The surface this antibody covers on the cyanobacterial XisI protein is built from strands, helices and loops, with hydrophobic side chains lying among several glutamates and an exposed arginine. The structures here are computed, and each verdict on binding is a prediction drawn from them rather than a measurement.

The target: MDRLEQYRTEICTVFNQYLKDLPSKEQNETIAICDEKTDNYLLMNVGWNGYQRQHGIFFHLRIIEEKIHIEWNGTEEIVENLIEQGIPESAFIPAFRHPDFRAELAIV

The starting antibody Fv: VH: QVQLVQSGAEVKKPGASVKVSCKASGYTLSVSFIQWVRQAPGQGLEWMGEILEMFDLTEYTENFKDRVTMTRDTSTSTVYMELSSLRSEDTAVYYCARERFGQQGFYFLEVWGQGTLVTVSS VL: DIQMTQSPSSLSASVGDRVTITCGASENVDDYLNWYQQKPGKAPKLLIYGALNLEDGVPSRFSGSGSGTDFTLTISSLQPEDFATYYCQNAEGHIWTFGQGTKVEIK

Predicted complex (target, then binder):
């Protein structure tokens, strides 16, 4: 089994399903960016709320050394859905937390 | 949608321990931090610590680290806060709250439990 | 730990008044500052996150300003439902701290 290819495929599949399930918004767009060359997987908003600019990455995964680093988790649905699709919880690293406060994860 | 339901009020004697539960509904235990905050009668909010549900990682303030233990039960989507060696000044309402990630690096406590009154009296 | 100091600790005001509450941090917290409202017997409710951003459902009379170490919550025209205690909260780093609270009472 190619674990890396499984992760890439599942991430982009879950991203595409997430986008399909989003409510239609006239002034806002949610964009999925799947870059297998760098193994960066992003969800971002682009748009407007009235005259206020809406622009930002709200979800970011990286694959590093066959682990899925959660760089930013602005929606809990994505990680939960990846686990439901068969990716083990042990594959994930809470990268949004400083490494000094993640030492216990190195054991598991 | 997402709710946190805490266990009921408790009356304890000094020196005892209390274990407060916080059950999530509307999502499974995942990458959410659950924060514990207490409030003594007539006083402000005091952050006690946090547990990252999926990774079983905990962080406690210096004031509580020798007396508090936070644990989880993923099968029931429940986290627990246990405070030992209770004193009268531990009389408070204990809240659990779920951390949410905003855009651009912002964290906040969006969903709060209803609170659990713990009374410590002789 | 970063100490958060609110001012004033209490105030009395009338409906329609402009109310300003300040929050000072002992260290730079950039924009990682949240504001909560709490009514007696209730859990706190998020009003503003990241110093400036209104949570969904929060009336536009609430606004936040500041960055670094000095922050302000403003209620432009106080309403009867705004009589409550308000807390700032540092969300920079891995240890969170609350201000001591500001109680807004009916004059």
């Amino acid at each position: 089994m190619d674990r890396l290819e499984q992760y890439r495929t599942e991430i982009c599949t879950v991203f595409n399903q997430y986008l399909k399930d989003l409510p239609s918004k006239e002034q806002n767009e949610t964009i999925a960016i799947c870059d297998e060359k760098t193994d960066n997987y992003l969800l971002m908003n682009v748009g407007w709320n009235g005259y206020q600019r809406q622009h930002g990455i709200f979800f970011h995964l990286r694959i590093i050394e066959e682990k899925i680093h959660i760089e930013w988790n602005g929606t809990e649905e994505i990680v939960e859905n990846l686990i439901e699709q068969g990716i083990p919880e042990s594959a994930f690293i809470p990268a949004f937390r400083h490494p000094d406060f993640r030492a216990e994860l190195a054991i598991v | 949608q997402v709710q946190l339901v805490q266990s009921g009020a408790e009356v304890k004697k000094p020196g005892a321990s209390v274990k407060v539960s916080c059950k999530a509904s509307g999502y499974t235990l995942s990458v959410s931090f659950i924060q514990w905050v207490r409030q003594a009668p007539g006083q402000g909010l005091e952050w006690m610590g946090e547990i990252l549900e999926m990774f079983d990682l905990t962080e406690y303030t210096e004031n509580f680290k020798d007396r508090v233990t936070m644990t989880r039960d993923t099968s029931t989507s429940t986290v627990y806060m246990e405070l030992s060696s209770l004193r009268s000044e531990d009389t408070a309402v204990y809240y659990c709250a779920r951390e949410r990630f905003g855009q651009q690096g912002f964290y906040f406590l969006e969903v709060w439990g209803q609170g659990t009154l713990v009374t410590v009296s002789s | 730990d970063i100490q958060m100091t609110q001012s004033p600790s209490s105030l009395s005001a009338s409906v329609g008044d402009r109310v300003t509450i300040t929050c000072g941090a002992s260290e730079n917290v950039d924009d990682y500052l949240n504001w909560y409202q709490q009514k007696p017997g209730k859990a706190p409710k998020l009003l503003i996150y990241g110093a400036l951003n209104l949570e969904d459902g929060v009336p536009s009379r609430f606004s936040g300003s500041g960055s670094g170490t000095d922050f302000t919550l403003t209620i432009s025209s106080l309403q009867p439902e705004d009589f409550a205690t308000y807390y700032c909260q540092n969300a920079e780093g891995h240890i969170w701290t609350f201000g001591q609270g500001t109680k807004v009472e009916i004059k």

Numbering runs sequentially along each chain. Binder residues are marked heavy or light, and unmarked residues belong to the target. Each variant is compared with its parent, the best design so far.

The first variant is heavy Tyr27Trp/Val31Leu/Phe55His/Arg98His. In the parent, heavy Tyr27 grazes Glu80, heavy Val31 rests on Ile70, Asn73 and Val79, and heavy Arg98 pairs with Glu76. Heavy Phe55 sits against Ile70, Phe92, Ile93, Pro94 and Leu105. The set seems to hurt predicted binding, and no reliable pose emerges. Weaker hydrophobic packing or a lost salt bridge could be responsible.

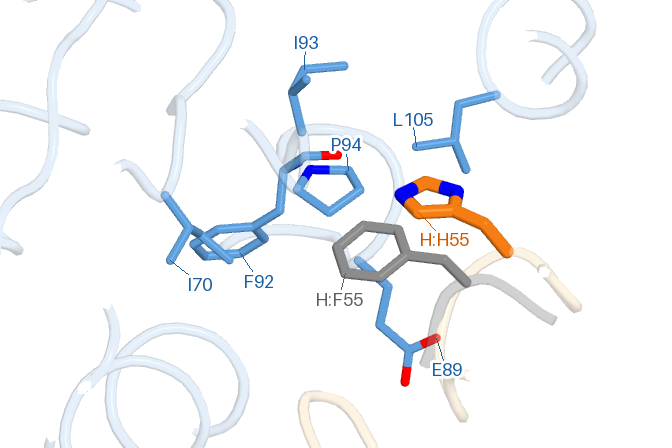
Heavy Phe55His overlaid on the parent's pose near Ile70, Phe92 and Leu105, with the old side chain gray, the new one orange and target residues blue. Only one of the repeated predictions is pictured each time, with dashes for its possible hydrogen bonds; the text follows the consensus of the predictions, so the two can differ.

Heavy Thr28Ile/Leu52Phe/Leu57Phe changes residues that respectively hydrogen-bond to Glu80, lie against Pro94 and Phe96, and touch Glu104. This variant is predicted to associate far less readily than the parent. Its placement is uncertain, so crowding by the rings and loss of the hydrogen bond are only possibilities.

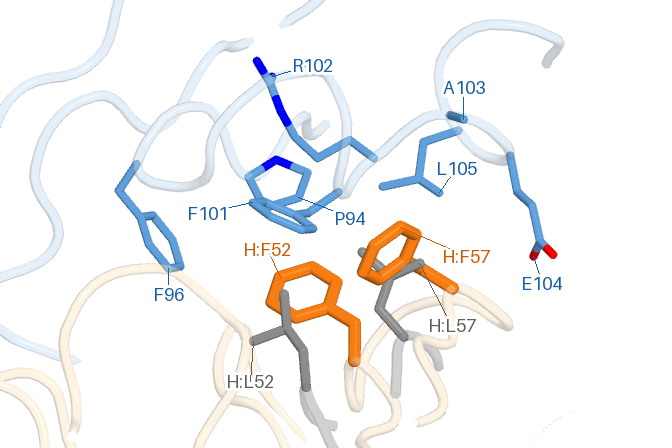
Heavy Leu52Phe and Leu57Phe near Pro94, Phe96 and Glu104.

Heavy Val31Asp puts an acid where valine meets Ile70, Asn73 and Val79. It renders the modeled binder much less sticky, with no dependable pose. A carboxylate is probably costly to bury on this largely nonpolar spot, especially near Glu76.

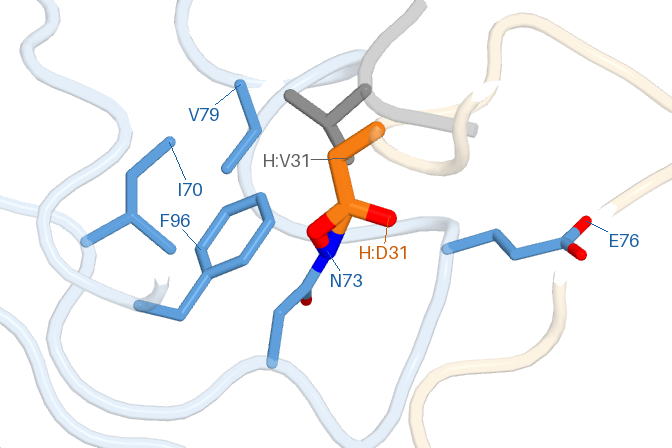
Heavy Val31Asp with Ile70, Asn73, Glu76 and Val79.

Heavy Asp56Lys reverses a charge that just brushes Glu104. Given this substitution, the binder is expected to bind worse. No clear pose results, and the contacts offer no explanation, since lysine would seem to suit a nearby glutamate.

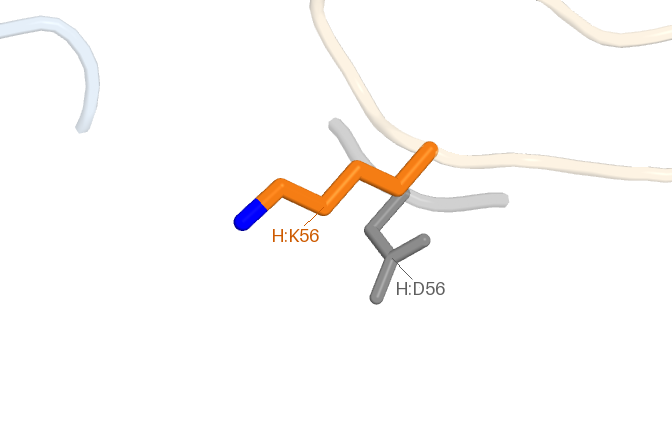
Heavy Asp56Lys, with no target residue close enough to draw.

Heavy Phe101His changes the ring lying against Trp72, Asn73 and Phe96. It seems to help predicted binding greatly, and this variant becomes the parent. Histidine keeps those neighbors and adds a hydrogen bond to the Asn73 backbone, plausibly the source of the gain. Packing also shifts elsewhere, and heavy Arg72 picks up a salt bridge to Glu89.

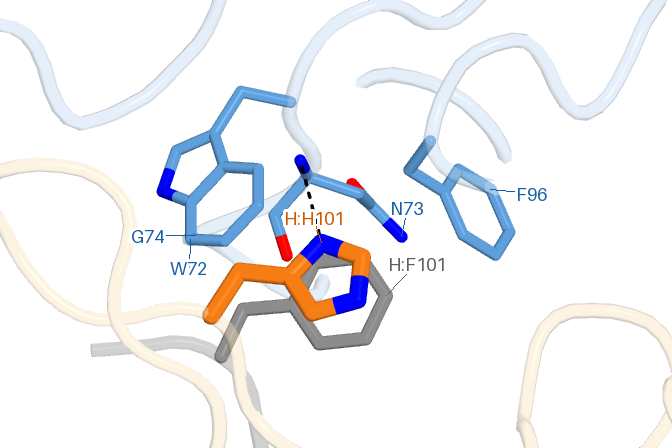
Heavy Phe101His beside Trp72, Asn73 and Phe96.

In heavy Thr28Ser/Phe33Val/Phe55Trp, the outgoing residues touch Glu80, Phe96 and the hydrophobic patch around Phe92, respectively. The variant is predicted to associate more readily and is carried forward. The serine only skims Glu80, while the valine still meets Phe96. The tryptophan reaches Ile70 and Phe96 and hydrogen-bonds to the Phe92 backbone. Its broad ring and NH donor look well suited here, though the credit belongs to the set.

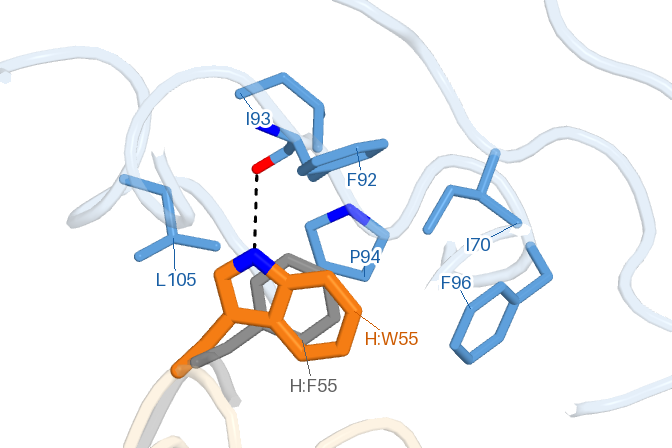
Heavy Phe55Trp among Ile70, Phe92, Pro94, Phe96 and Leu105.

Heavy Glu50Tyr replaces a salt-bridge partner of Arg97. It leaves the modeled binder about as sticky as before, so the parent stays. Tyrosine leans on Arg97 and hydrogen-bonds to it, which may repay the lost charge pair.

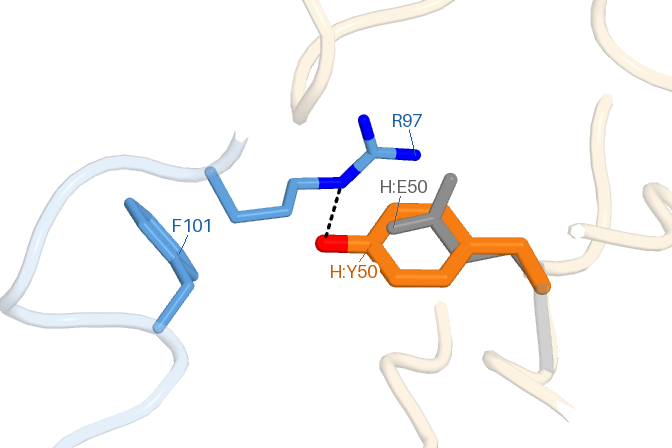
Heavy Glu50Tyr with the target's Arg97 and Phe101.

Next comes heavy Ser30Arg/Met54Leu/Gln103Pro/Phe106Asn. The serine grazes Glu80, the methionine contacts Ile83, Glu89 and Phe92, the glutamine has no lasting contact, and the phenylalanine brushes Trp72. With these substitutions the binder is expected to bind better, and all are kept. The arginine bridges Glu80 and Glu89 while lying against Ile83, and the leucine retains Ile83 and Glu89. The proline and asparagine engage little or not at all. The new salt bridges are a likely explanation, but no variant isolates them.

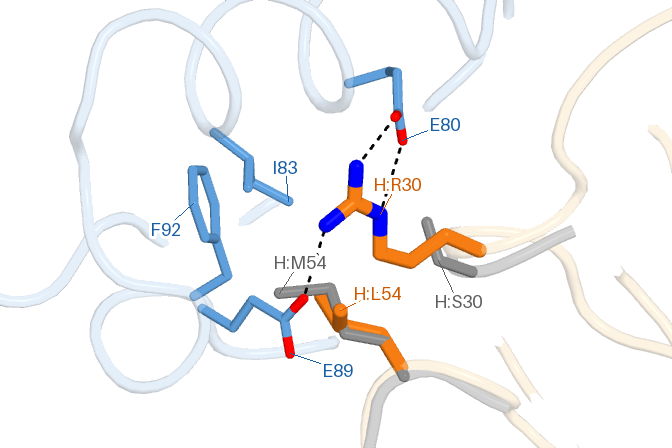
Heavy Ser30Arg and Met54Leu with Glu80, Ile83, Glu89 and Phe92.

Heavy His101Tyr exchanges the ring that bonds to the Asn73 backbone. This seems to hurt predicted binding. Tyrosine still contacts Trp72, Asn73 and Phe96 but, like the original phenylalanine, lacks the hydrogen bond. The site apparently rewards a polar atom placed just where histidine puts one.

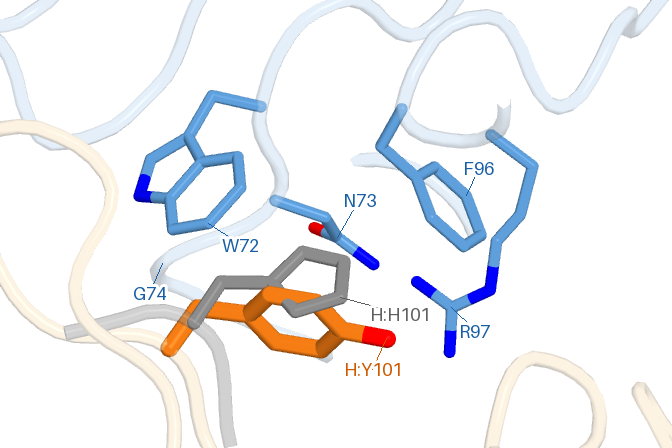
Heavy His101Tyr beside Trp72, Asn73 and Phe96.

Heavy Ser28Asn/Trp55Leu/Gly105Leu/Tyr107Phe alters the tryptophan on the Phe92 patch, a serine grazing Glu80 and a glycine grazing Trp72. It also changes a tyrosine that rests on Trp72 and bonds to the Phe96 backbone. The variant is predicted to associate far less readily. Heavy Leu55 reaches only Glu89 and Leu105, and the backbone bonds to Phe92 and Phe96 disappear. Added packing at the other substituted positions does not compensate, and losing the tryptophan is the leading suspect.

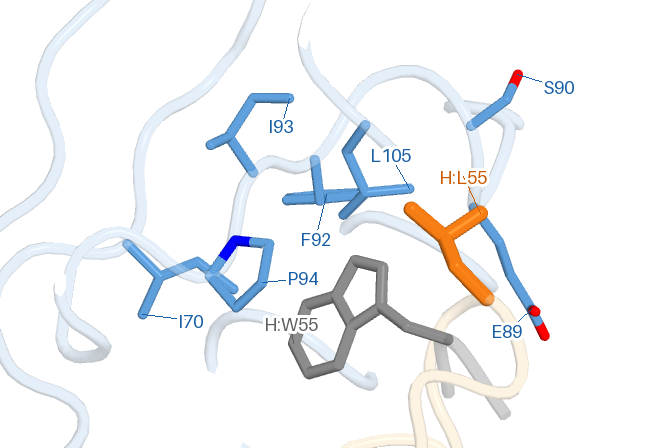
Heavy Trp55Leu with Ile70, Glu89, Phe92 and Leu105.

Light His94Leu changes a residue resting on the target's Phe101. The modeled binder comes out roughly as sticky, and the parent is retained. Leucine makes the same contact, suggesting that simple packing is enough here.

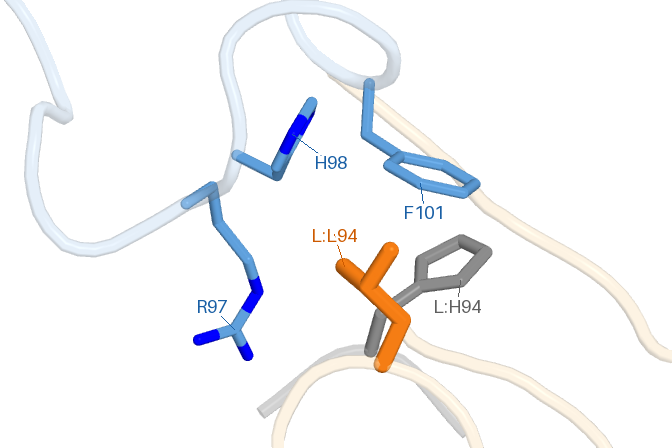
Light His94Leu near the target's Arg97, His98 and Phe101.

Heavy Gly102Leu/Asn106Leu arrives together with light Gly93Thr. The heavy and light glycines make backbone hydrogen bonds to Trp72 and Arg97, respectively, and the asparagine skims Trp72. So altered, the binder is expected to bind worse. The Trp72 contacts survive and heavy Pro103 gains packing against Gly56, Ile57 and Phe58, but light Thr93 lets go of Arg97, which may explain the decline.

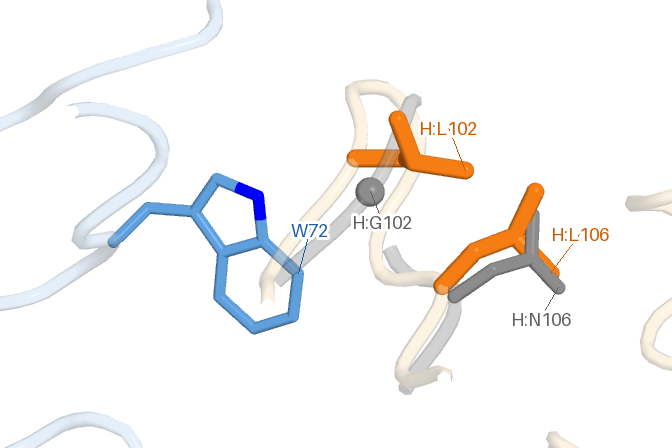
Heavy Gly102Leu and Asn106Leu beside Trp72.

Heavy Tyr107Ile removes the side chain that touches Trp72 and bonds to the Phe96 backbone. It seems not to matter for predicted binding and is not adopted. Isoleucine still meets Trp72, so the hydrogen bond appears dispensable.

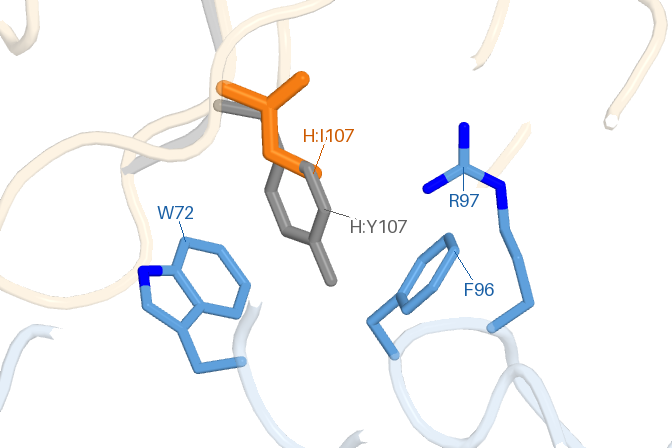
Heavy Tyr107Ile with Trp72, Phe96 and Arg97.

In heavy Ser28Glu/Leu52Tyr/Glu99Arg/Asn106Gly, the outgoing serine and asparagine hardly reach Glu80 and Trp72. The leucine lies on Pro94 and Phe96, and the glutamate pairs with Arg97. The variant is predicted to associate far less readily and cannot be placed with confidence. Like charges facing Arg97 and Glu80 could contribute, as could a bulky ring in place of leucine.

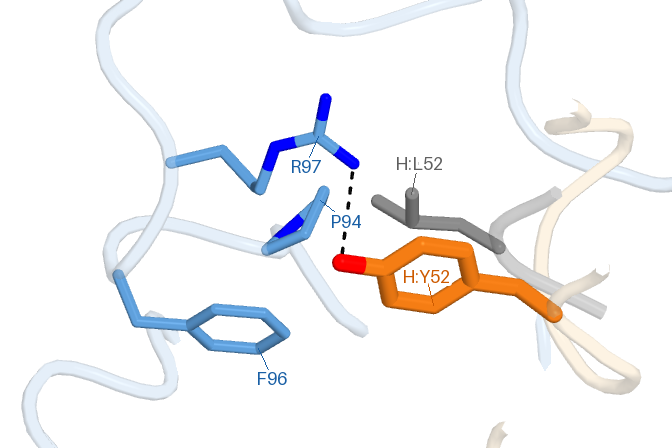
Heavy Leu52Tyr near Pro94, Phe96 and Arg97.

Heavy Asn106Gln/Tyr107Arg with light Gly93Lys changes the asparagine grazing Trp72, the tyrosine spanning Trp72 and Phe96, and the glycine bonded to Arg97. The combination renders the modeled binder less sticky. The glutamine remains peripheral, the lysine finds no stable partner, and the arginine gives up Trp72 and sits close to Arg97. Repulsion and lost contacts probably outweigh new interactions made by heavy Pro103 and heavy Gln104.

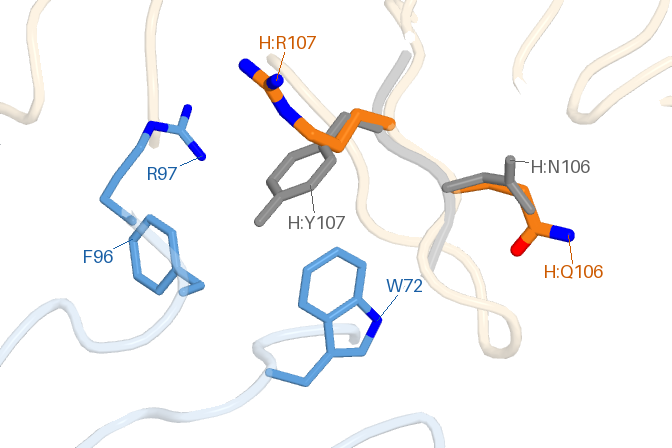
Heavy Asn106Gln and Tyr107Arg with Trp72, Phe96 and Arg97.

Heavy Tyr107Leu again replaces the tyrosine contacting Trp72 and Phe96. Given leucine, the binder is expected to bind about the same, and the parent stands. As with isoleucine, packing against Trp72 remains and appears sufficient.

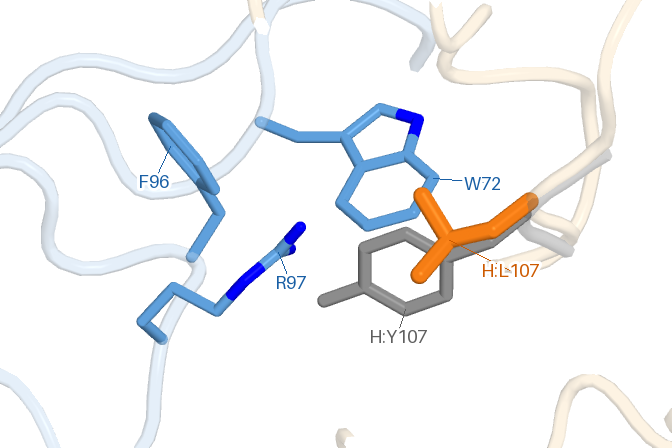
Heavy Tyr107Leu with Trp72, Phe96 and Arg97.

Heavy Leu54Asn puts an amide where leucine lies against Ile83 and Glu89. It seems to hurt predicted binding. Asparagine loses Ile83 and scarcely reaches Glu89, probably because it lacks the nonpolar surface that leucine and methionine offer.

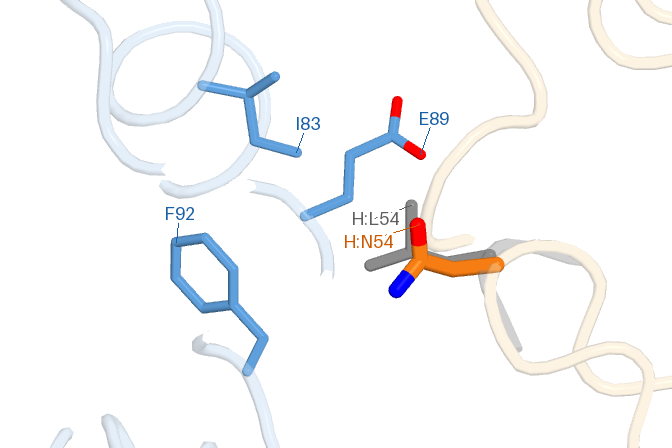
Heavy Leu54Asn near Ile83, Glu89 and Phe92.

The best design overall is heavy Thr28Ser/Ser30Arg/Phe33Val/Met54Leu/Phe55Trp/Phe101His/Gln103Pro/Phe106Asn with the light chain unchanged, and it is predicted to bind far better than the start.

Its sequence: VH: QVQLVQSGAEVKKPGASVKVSCKASGYSLRVSVIQWVRQAPGQGLEWMGEILELWDLTEYTENFKDRVTMTRDTSTSTVYMELSSLRSEDTAVYYCARERHGPQGNYFLEVWGQGTLVTVSS VL: DIQMTQSPSSLSASVGDRVTITCGASENVDDYLNWYQQKPGKAPKLLIYGALNLEDGVPSRFSGSGSGTDFTLTISSLQPEDFATYYCQNAEGHIWTFGQGTKVEIK

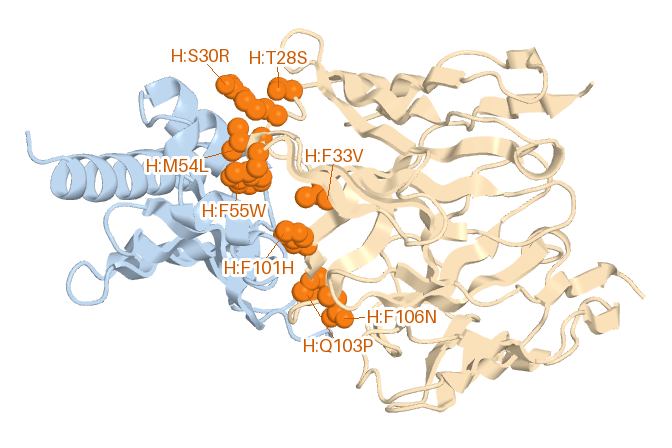
The final complex, with the target pale blue, the binder pale orange and side chains that differ from the start as orange spheres.

Against this target, the predictions favor rings that both pack and hydrogen-bond to the backbone at two sites: histidine at heavy 101 beside Asn73, and tryptophan at heavy 55 on the Phe92 patch. Around them they favor complementary charges, with heavy Arg30 between Glu80 and Glu89, heavy Arg98 at Glu76 and heavy Glu99 at Arg97. Of these, only the histidine is tested on its own. Modest nonpolar side chains suit heavy 31 and 54, and probably heavy 52. There is more freedom at heavy 107 (tyrosine, isoleucine or leucine), heavy 50 (glutamate or tyrosine) and light 94 (histidine or leucine).

The predictions argue against aspartate at heavy 31, asparagine at heavy 54, lysine at heavy 56, and tyrosine or phenylalanine at heavy 101. Combined substitutions also suggest, less firmly, that a binder should avoid shrinking heavy 55, enlarging heavy 52, replacing light Gly93 or bringing positive charge close to Arg97.